Mutating a nanobody against a helix-hairpin-helix domain protein

The target is a helix-hairpin-helix DNA-binding motif class 1 domain-containing protein from unclassified Acidobacteriota, possibly just one domain of it.

Target sequence: MRVTAIVLLIINLNTASVQQLQSLPGIGPALARRIVDFREKNHGFKRVEELLAVPGISEKRWRAIRDKVEVTPVGGNQAGVSGPHSPPRLLCELCEEGNITE

Starting nanobody, numbered sequentially along the chain: QVQLQESGGGLVQAGGSLRLSCAASGSYYFIIMMGWYRQAPGKEREFVAGIIEHGYRIYADSVKGRFTISRDNDTVYLQMNSLKPEDTAVYYCAAFPDPVVYTDDDASYWGQGTQVTVSS

Computed backbone of the complex, before any changes:
Amino acid sequence: MRVTAIVLLIINLNTASVQQLQSLPGIGPALARRIVDFREKNHGFKRVEELLAVPGISEKRWRAIRDKVEVTPVGGNQAGVSGPHSPPRLLCELCEEGNITE
Amino acid sequence: QVQLQESGGGLVQAGGSLRLSCAASGSYYFIIMMGWYRQAPGKEREFVAGIIEHGYRIYADSVKGRFTISRDNDTVYLQMNSLKPEDTAVYYCAAFPDPVVYTDDDASYWGQGTQVTVSS
């Protein structure tokens, strides 16, 4: 019996093991350790964009993995409104103005 | 289309300060992050600082406590204090649109770069 998984698993940056992180494209053992080190030093990831501050993660790498990871808010809202995997912001505070963070 | 124009680079002695500016113009939709990268001769371009929605700021470890990113409307600033010779690089402003909202495959916008040289 063969099971073909159609849906990719989303990896939680705040709970994933070094081994689980290595399932991400282009993430080997060294980068996976750096991701874990970053989250320990910074008390978790609060945004997927913080991966850009991990040494060795280029903007190209970040774009390749950003839709395969998530950060689950600690004590925050389910499916956070400001997360990269939250619903599109077309419904309300859309960032159609080029000022301040939206 | 977004055009990014950096300014404020130059030559400064170690321990000094510079303030970089990045003016964004053109039409743009939903920008996830604006920020700064730098590239020294013979090295890969590296992340320096970014500012995302709700004013959340992200810094590379090498600049934490010395650099401050801020935003005023369409202009992003990088205040660089306590500069070191290893901060010498071309600094690029970058803007990353939300690929879920923006359909054109353009993954990022970059300025032309501004040279920062820190002499000892």

Every structure and outcome here reflects a computed prediction of the interface, and none comes from an experiment.

In the first round, E53->H + G55->S appears in the prediction to disfavor binding, so the starting nanobody remains the template. Both sit in CDR2, where E53 packs against R47 in a target loop and forms a salt bridge with it, while G55 has no regular partner. The variant cannot be placed reliably. Losing the negative charge beside R47 is a plausible cause, though the serine may contribute.

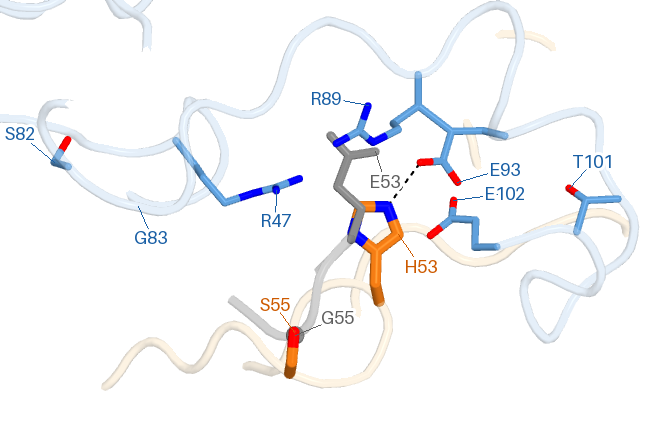
E53->H + G55->S with target residues including R47, old side chains in gray, new ones in orange and the target's residues in blue. In every panel, a dashed line is a polar contact in that particular model; some don't hold up in repeat predictions, and the text doesn't count them.

With D98->L in CDR3, the predicted bond with the target is weaker than the template's. The aspartate has no steady contact to lose and the variant's position is uncertain, so the contacts offer no explanation.

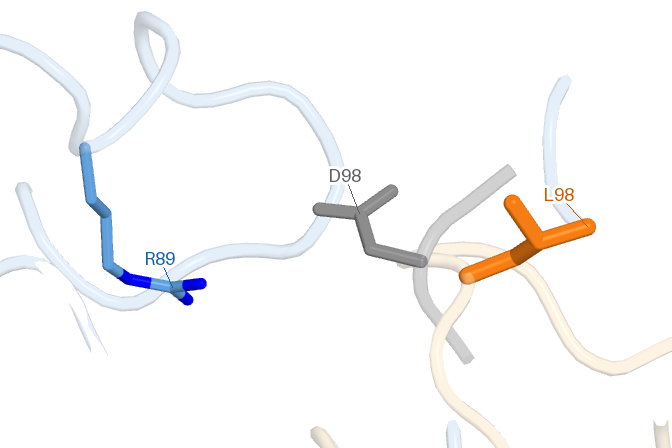
D98->L with target R89, the variant laid onto the template's pose.

The G55->V variant is expected to keep about the template's affinity and is not adopted. It adds a branched side chain where CDR2 makes no lasting contact, but its docking is too doubtful to say what the valine does.

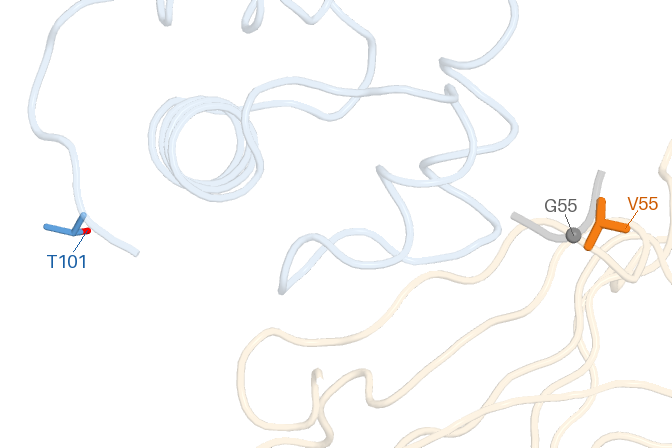
G55->V with target T101.

Taken on its own, H54->D appears to favor binding strongly in the model, and it becomes the template. The CDR2 histidine has no consistent partner, whereas the aspartate forms a salt bridge with target R47, and neighboring E53 gives up its own. The bridge has moved along the loop, suggesting that position 54 presents a carboxylate to this arginine better than 53 does.

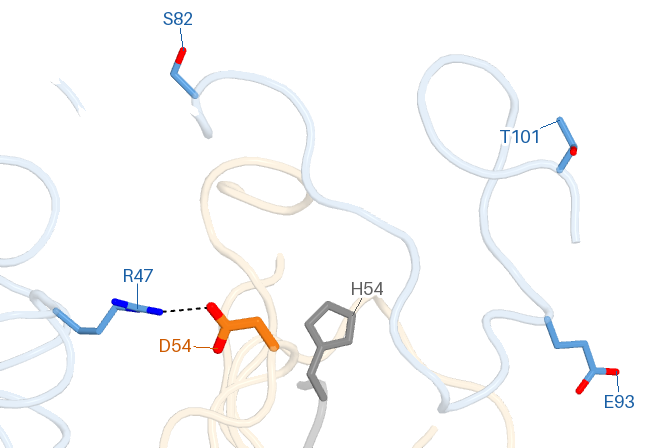
H54->D with target residues including R47.

In the D54->W + F96->T variant, the modelled bond is far weaker than in the template, and no dependable pose emerges. Tryptophan cannot supply the charge that pairs with target R47. In CDR3, the small, polar threonine replaces a ring lying against the target's helical L52, E59 and W62. Either loss could be responsible.

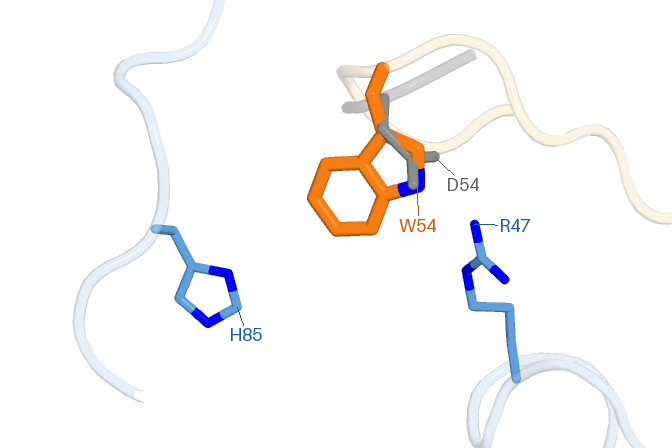
D54->W with target R47 and H85, the variant laid onto the template's pose.

The F30->H + Y56->P variant is predicted to lose much of its affinity and cannot be docked with confidence. In the template, F30 of CDR1 rests on target P87 and P88, while Y56 of CDR2 lies along target K46, R47 and E50 and hydrogen bonds to E50. Proline removes both ring and hydroxyl and constrains the backbone, which makes it a reasonable suspect, although the mutations are not separated.

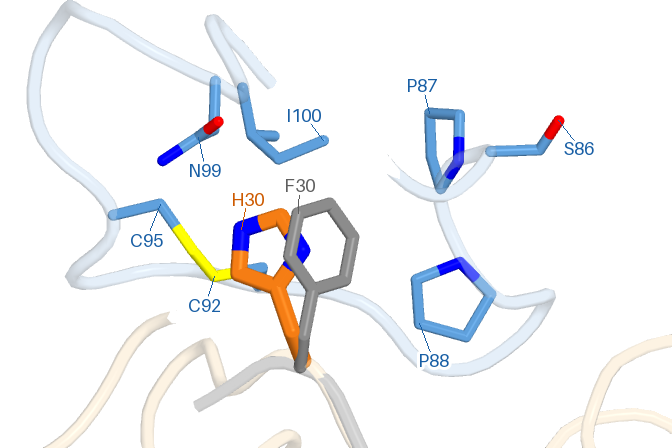
F30->H with target residues including P87 and P88, the variant laid onto the template's pose.

Together, I52->L + F96->L appear to favor predicted binding by a wide margin, and both join the template. The nanobody's new L52 touches target R47 and E49 as the isoleucine did. L96 keeps the phenylalanine's contacts with target L52 and W62 but leaves E59. The pose shifts: Y56 comes off target K46, I32 in CDR1 meets target E49, and the backbones of CDR3 residues P97 and Y102 hydrogen bond to target R63. Perhaps the reshaped hydrophobic side chains let CDR3 settle against that helix, but neither mutation can take sole credit.

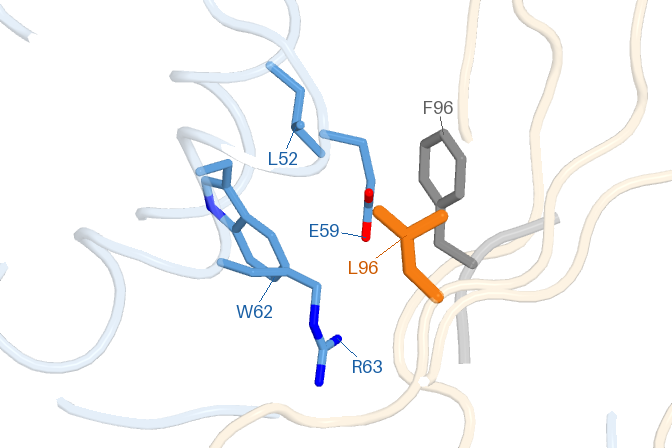
F96->L with target L52, E59, W62 and R63.

When D98->L is tried on this template, the computed bond is again weaker. Neither side chain holds the target, yet the nanobody moves. Y56 regains target K46, but L96 leaves target L52, and P97 and Y102 lose their backbone hydrogen bonds to R63. The cost seems indirect, arising from how this particular CDR3 sits.

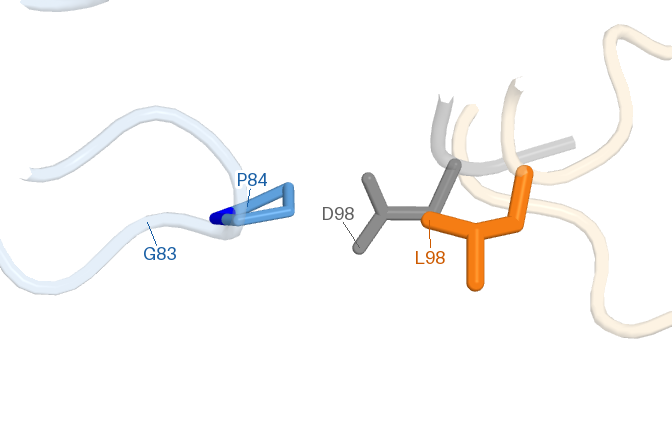
D98->L with target G83 and P84.

The Y28->L variant should, by prediction, keep roughly the same affinity, and the template stands. This CDR1 tyrosine only grazes target C92 and C95, and the leucine finds no steady partner in a shifted pose, so little seems to rest on the ring.

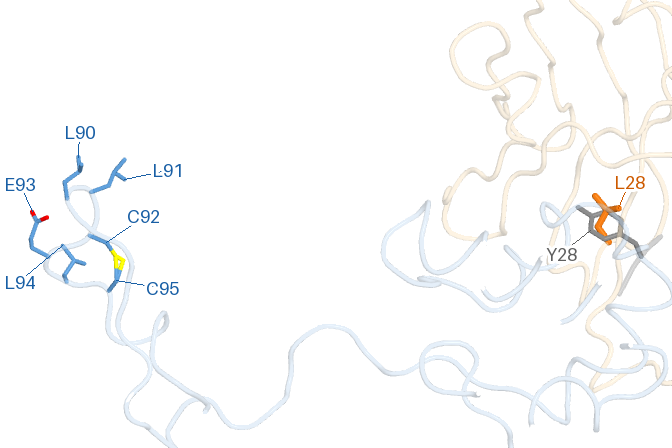
Y28->L with the target stretch from L90 to C95.

As a pair, P97->F + A107->P appear binding-neutral in the model and are not kept. F97 retains the backbone hydrogen bond to target R63, and P107 packs against that arginine and bonds to it through the backbone, where alanine only brushed it. As the pose changes, D106 gains a salt bridge and S108 a hydrogen bond with R63, and framework D61 bonds to target N42. However, L96 leaves target W62, and P99 leaves both W62 and R63. The polar gains may simply offset the lost packing.

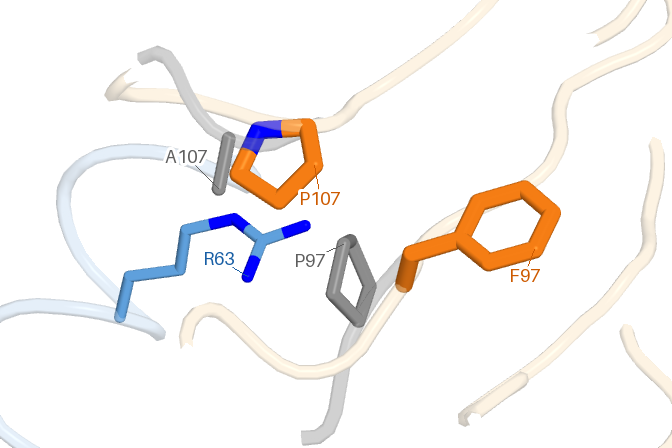
P97->F + A107->P with target R63.

With P97->F + D98->L + T103->G, the predicted bond is about as strong as in the template, which is retained. F97 keeps its backbone bond to target R63, L98 skims R66, and position 103 stays out of contact. The nanobody shifts into a similar trade: D106 packs and pairs with R63 and the A107 backbone bonds to it, while L96 loses target L52 and W62 and P99 loses W62.

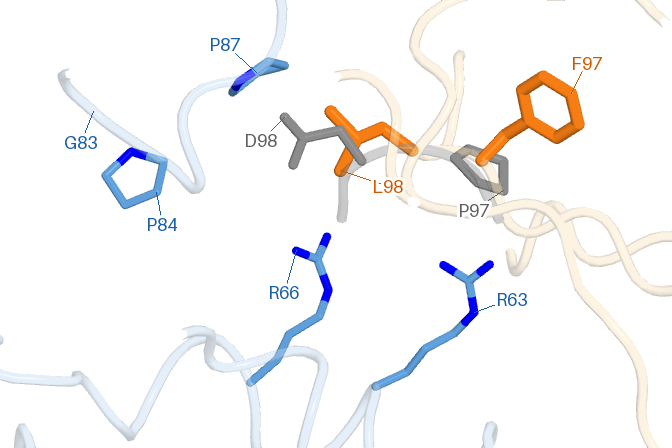
D98->L + P97->F with target residues including R63 and R66.

The Y28->F variant is expected to hold the template's affinity and is also set aside. Without the hydroxyl, and with some movement of the pose, a glancing contact with target C92 and C95 becomes an equally light one with L91. The position again looks peripheral.

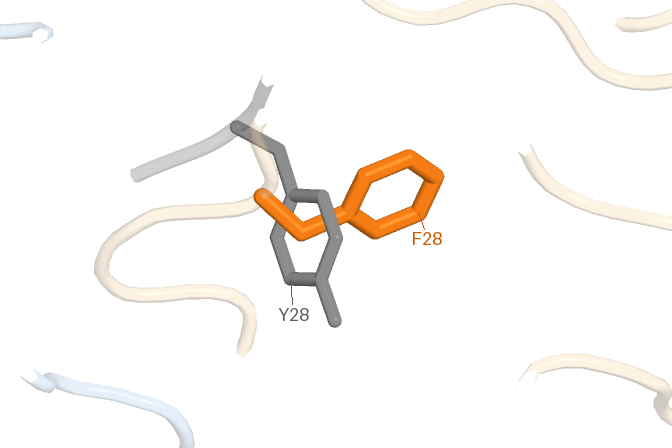
Y28->F, the old nanobody laid onto the new pose, with no target residue close enough to draw.

Taken together, I31->L + P97->Q + S108->E appear to disfavor modelled binding severely. Position 31 in CDR1 has no stable contact either way. Q97 lacks the backbone bond to target R63, and in the shifted pose Y102 loses its own, while I32 leaves target E49. Where S108 lightly touched target E59 and R63, the glutamate packs on R63 and forms salt bridges with it and K60, but also sits close to the negative E59. That repulsion and the lost backbone bonds may outweigh the new charge pairs.

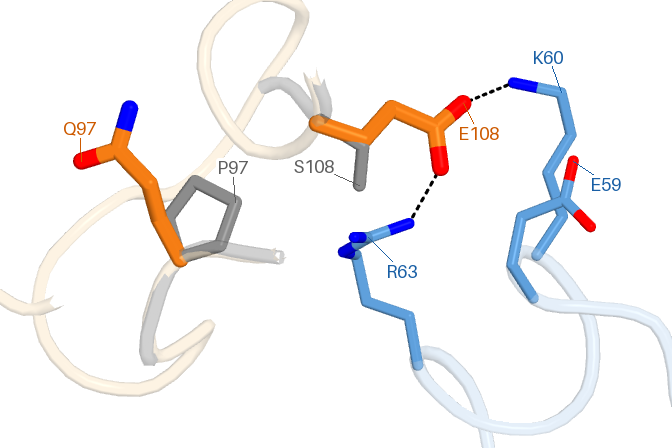
S108->E + P97->Q with target E59, K60 and R63, the old nanobody laid onto the new pose.

In the D54->S + L96->F variant, the computed bond is much weaker than the template's. The neutral serine scarcely reaches target R47, so the salt bridge goes. The restored phenylalanine keeps target L52 but trades W62 for E59, and the pose moves, breaking the backbone bonds from P97 and Y102 to R63. Both CDR2 and CDR3 lose contacts, so the blame cannot be apportioned.

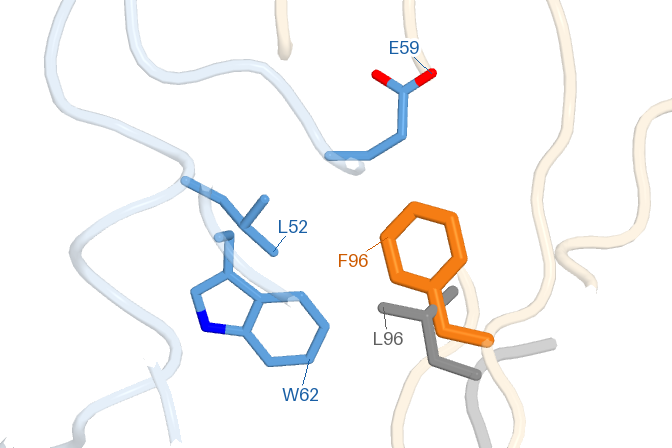
L96->F with target L52, E59 and W62.

The Y28->L + P97->F + D98->L variant is predicted to gain affinity and becomes the template. L28 gives up the tyrosine's faint contacts, F97 keeps the backbone bond to target R63, and L98 just brushes R66. With a shift in pose, the A107 backbone bonds to R63, and framework D61 exchanges its salt bridge with target K41 for packing on F38 and a hydrogen bond to N42. L96 leaves target L52, and P99 leaves W62. Since Y28->L alone is neutral and D98->L alone unfavorable, the benefit presumably depends on context, and the contacts do not single out a cause.

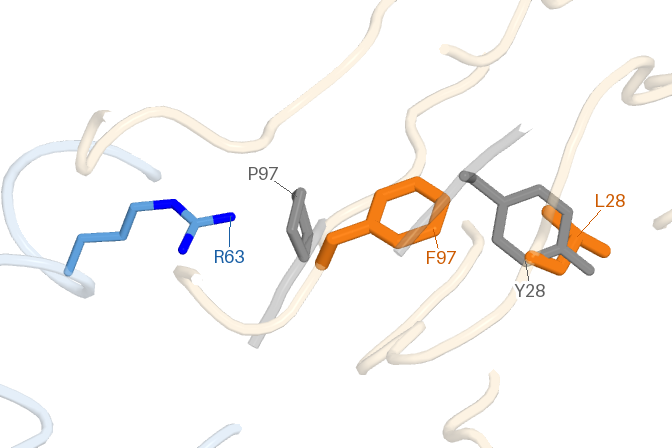
Y28->L + P97->F with target R63, the old nanobody laid onto the new pose.

In combination, I32->L + L52->M + L98->V appear strongly unfavorable for predicted binding. L32 still packs on target E49 and W62. M52 keeps E49 but loses R47, and V98 drops the light touch on R66, against which P99 now packs. Poorer packing on R47 may matter, but these modest changes do not fully explain so large a fall.

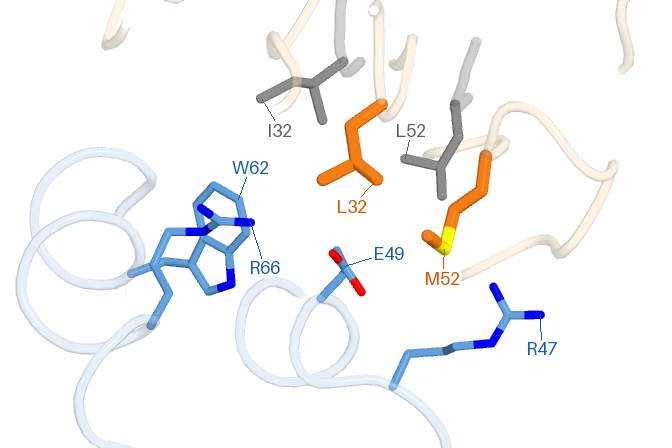
I32->L + L52->M with target R47, E49, W62 and R66.

With D54->L + D106->E, the modelled bond is far weaker than in the template. Leucine resembles aspartate in shape but has no charge, and it loses target R47. Position 106 has no steady contact before or after, and D61 comes off target F38. The missing salt bridge is the likeliest explanation.

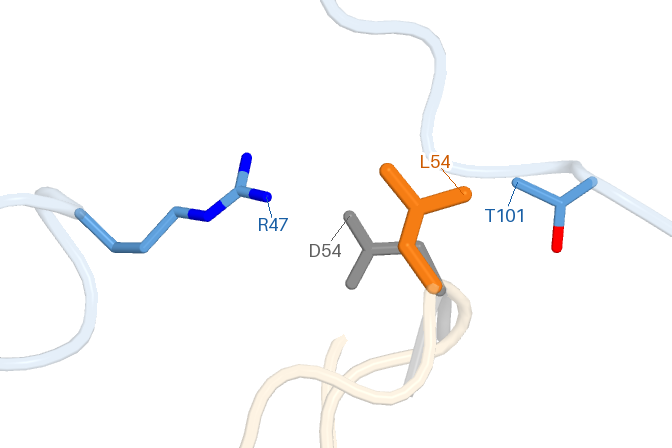
D54->L with target R47 and T101, the old nanobody laid onto the new pose.

The D54->L + I58->F + A107->W variant is expected to lose a great deal of affinity. Position 54 again loses target R47. F58 in CDR2 adds target A53 to the isoleucine's contacts with E49 and E50, and W107 packs on W62 and R63 in place of alanine's backbone bond. Meanwhile L96 leaves W62, and F97 and S108 lose their hydrogen bonds to R63. The added bulk does not make up for these losses, and the tryptophan may be crowding CDR3.

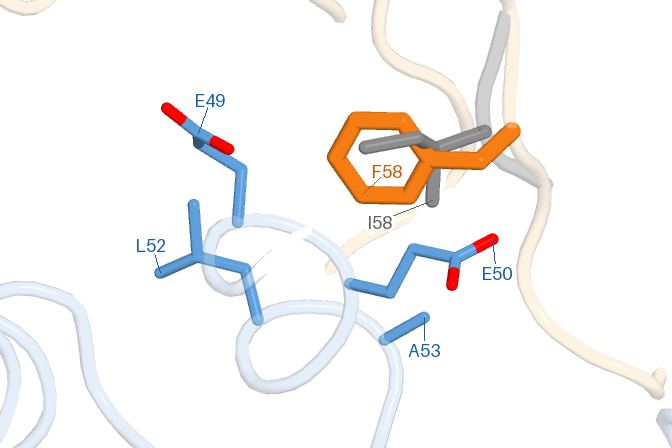
I58->F with target E49, E50, L52 and A53, the old nanobody laid onto the new pose.

The best design overall carries Y28->L + I52->L + H54->D + F96->L + P97->F + D98->L. It is predicted to bind far better than the starting nanobody, with a confidently modelled interface.

Final sequence: QVQLQESGGGLVQAGGSLRLSCAASGSLYFIIMMGWYRQAPGKEREFVAGILEDGYRIYADSVKGRFTISRDNDTVYLQMNSLKPEDTAVYYCAALFLPVVYTDDDASYWGQGTQVTVSS

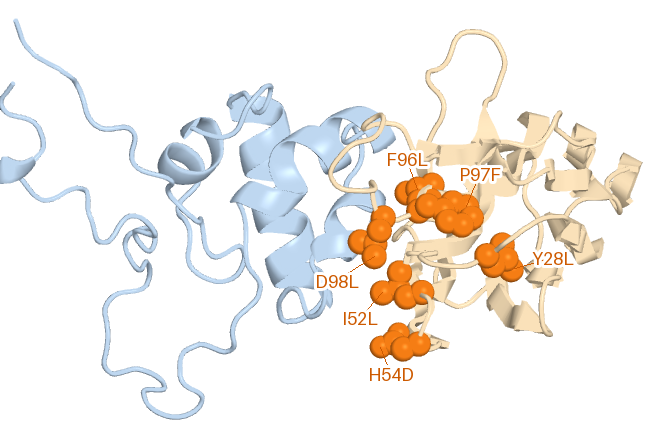
The whole final complex, with the target pale blue, the nanobody pale orange and side chains that differ from the start as orange spheres.

Against this target, the predictions most clearly favor an aspartate at nanobody position 54, facing R47 in the target loop. Introducing it alone brings a large predicted gain, and every variant replacing it fares far worse, though always alongside other mutations. Around it, the favored design uses aliphatic side chains at 32, 52 and 58 to pack on target E49, and a tyrosine at 56 to cover R47 and hydrogen bond to E50. The nanobody's hydrophobic M33 and F47 cover target L52, while its polar D61 and K64 bond to N42.

In CDR3, the predictions favor leucine at 96 against target W62, adopted together with leucine at 52. They also favor a loop that offers target R63 the backbones of F97 and A107, with a small, neutral S108 bonding to both E59 and R63. Position 28 tolerates several side chains, whereas leucine at 98 is tolerated only in variants that also carry F97. The predictions argue against removing the acid facing R47 and, more tentatively, against proline at 56, an acid beside target E59, and extra bulk or salt bridges that come at the expense of the backbone bonds to R63.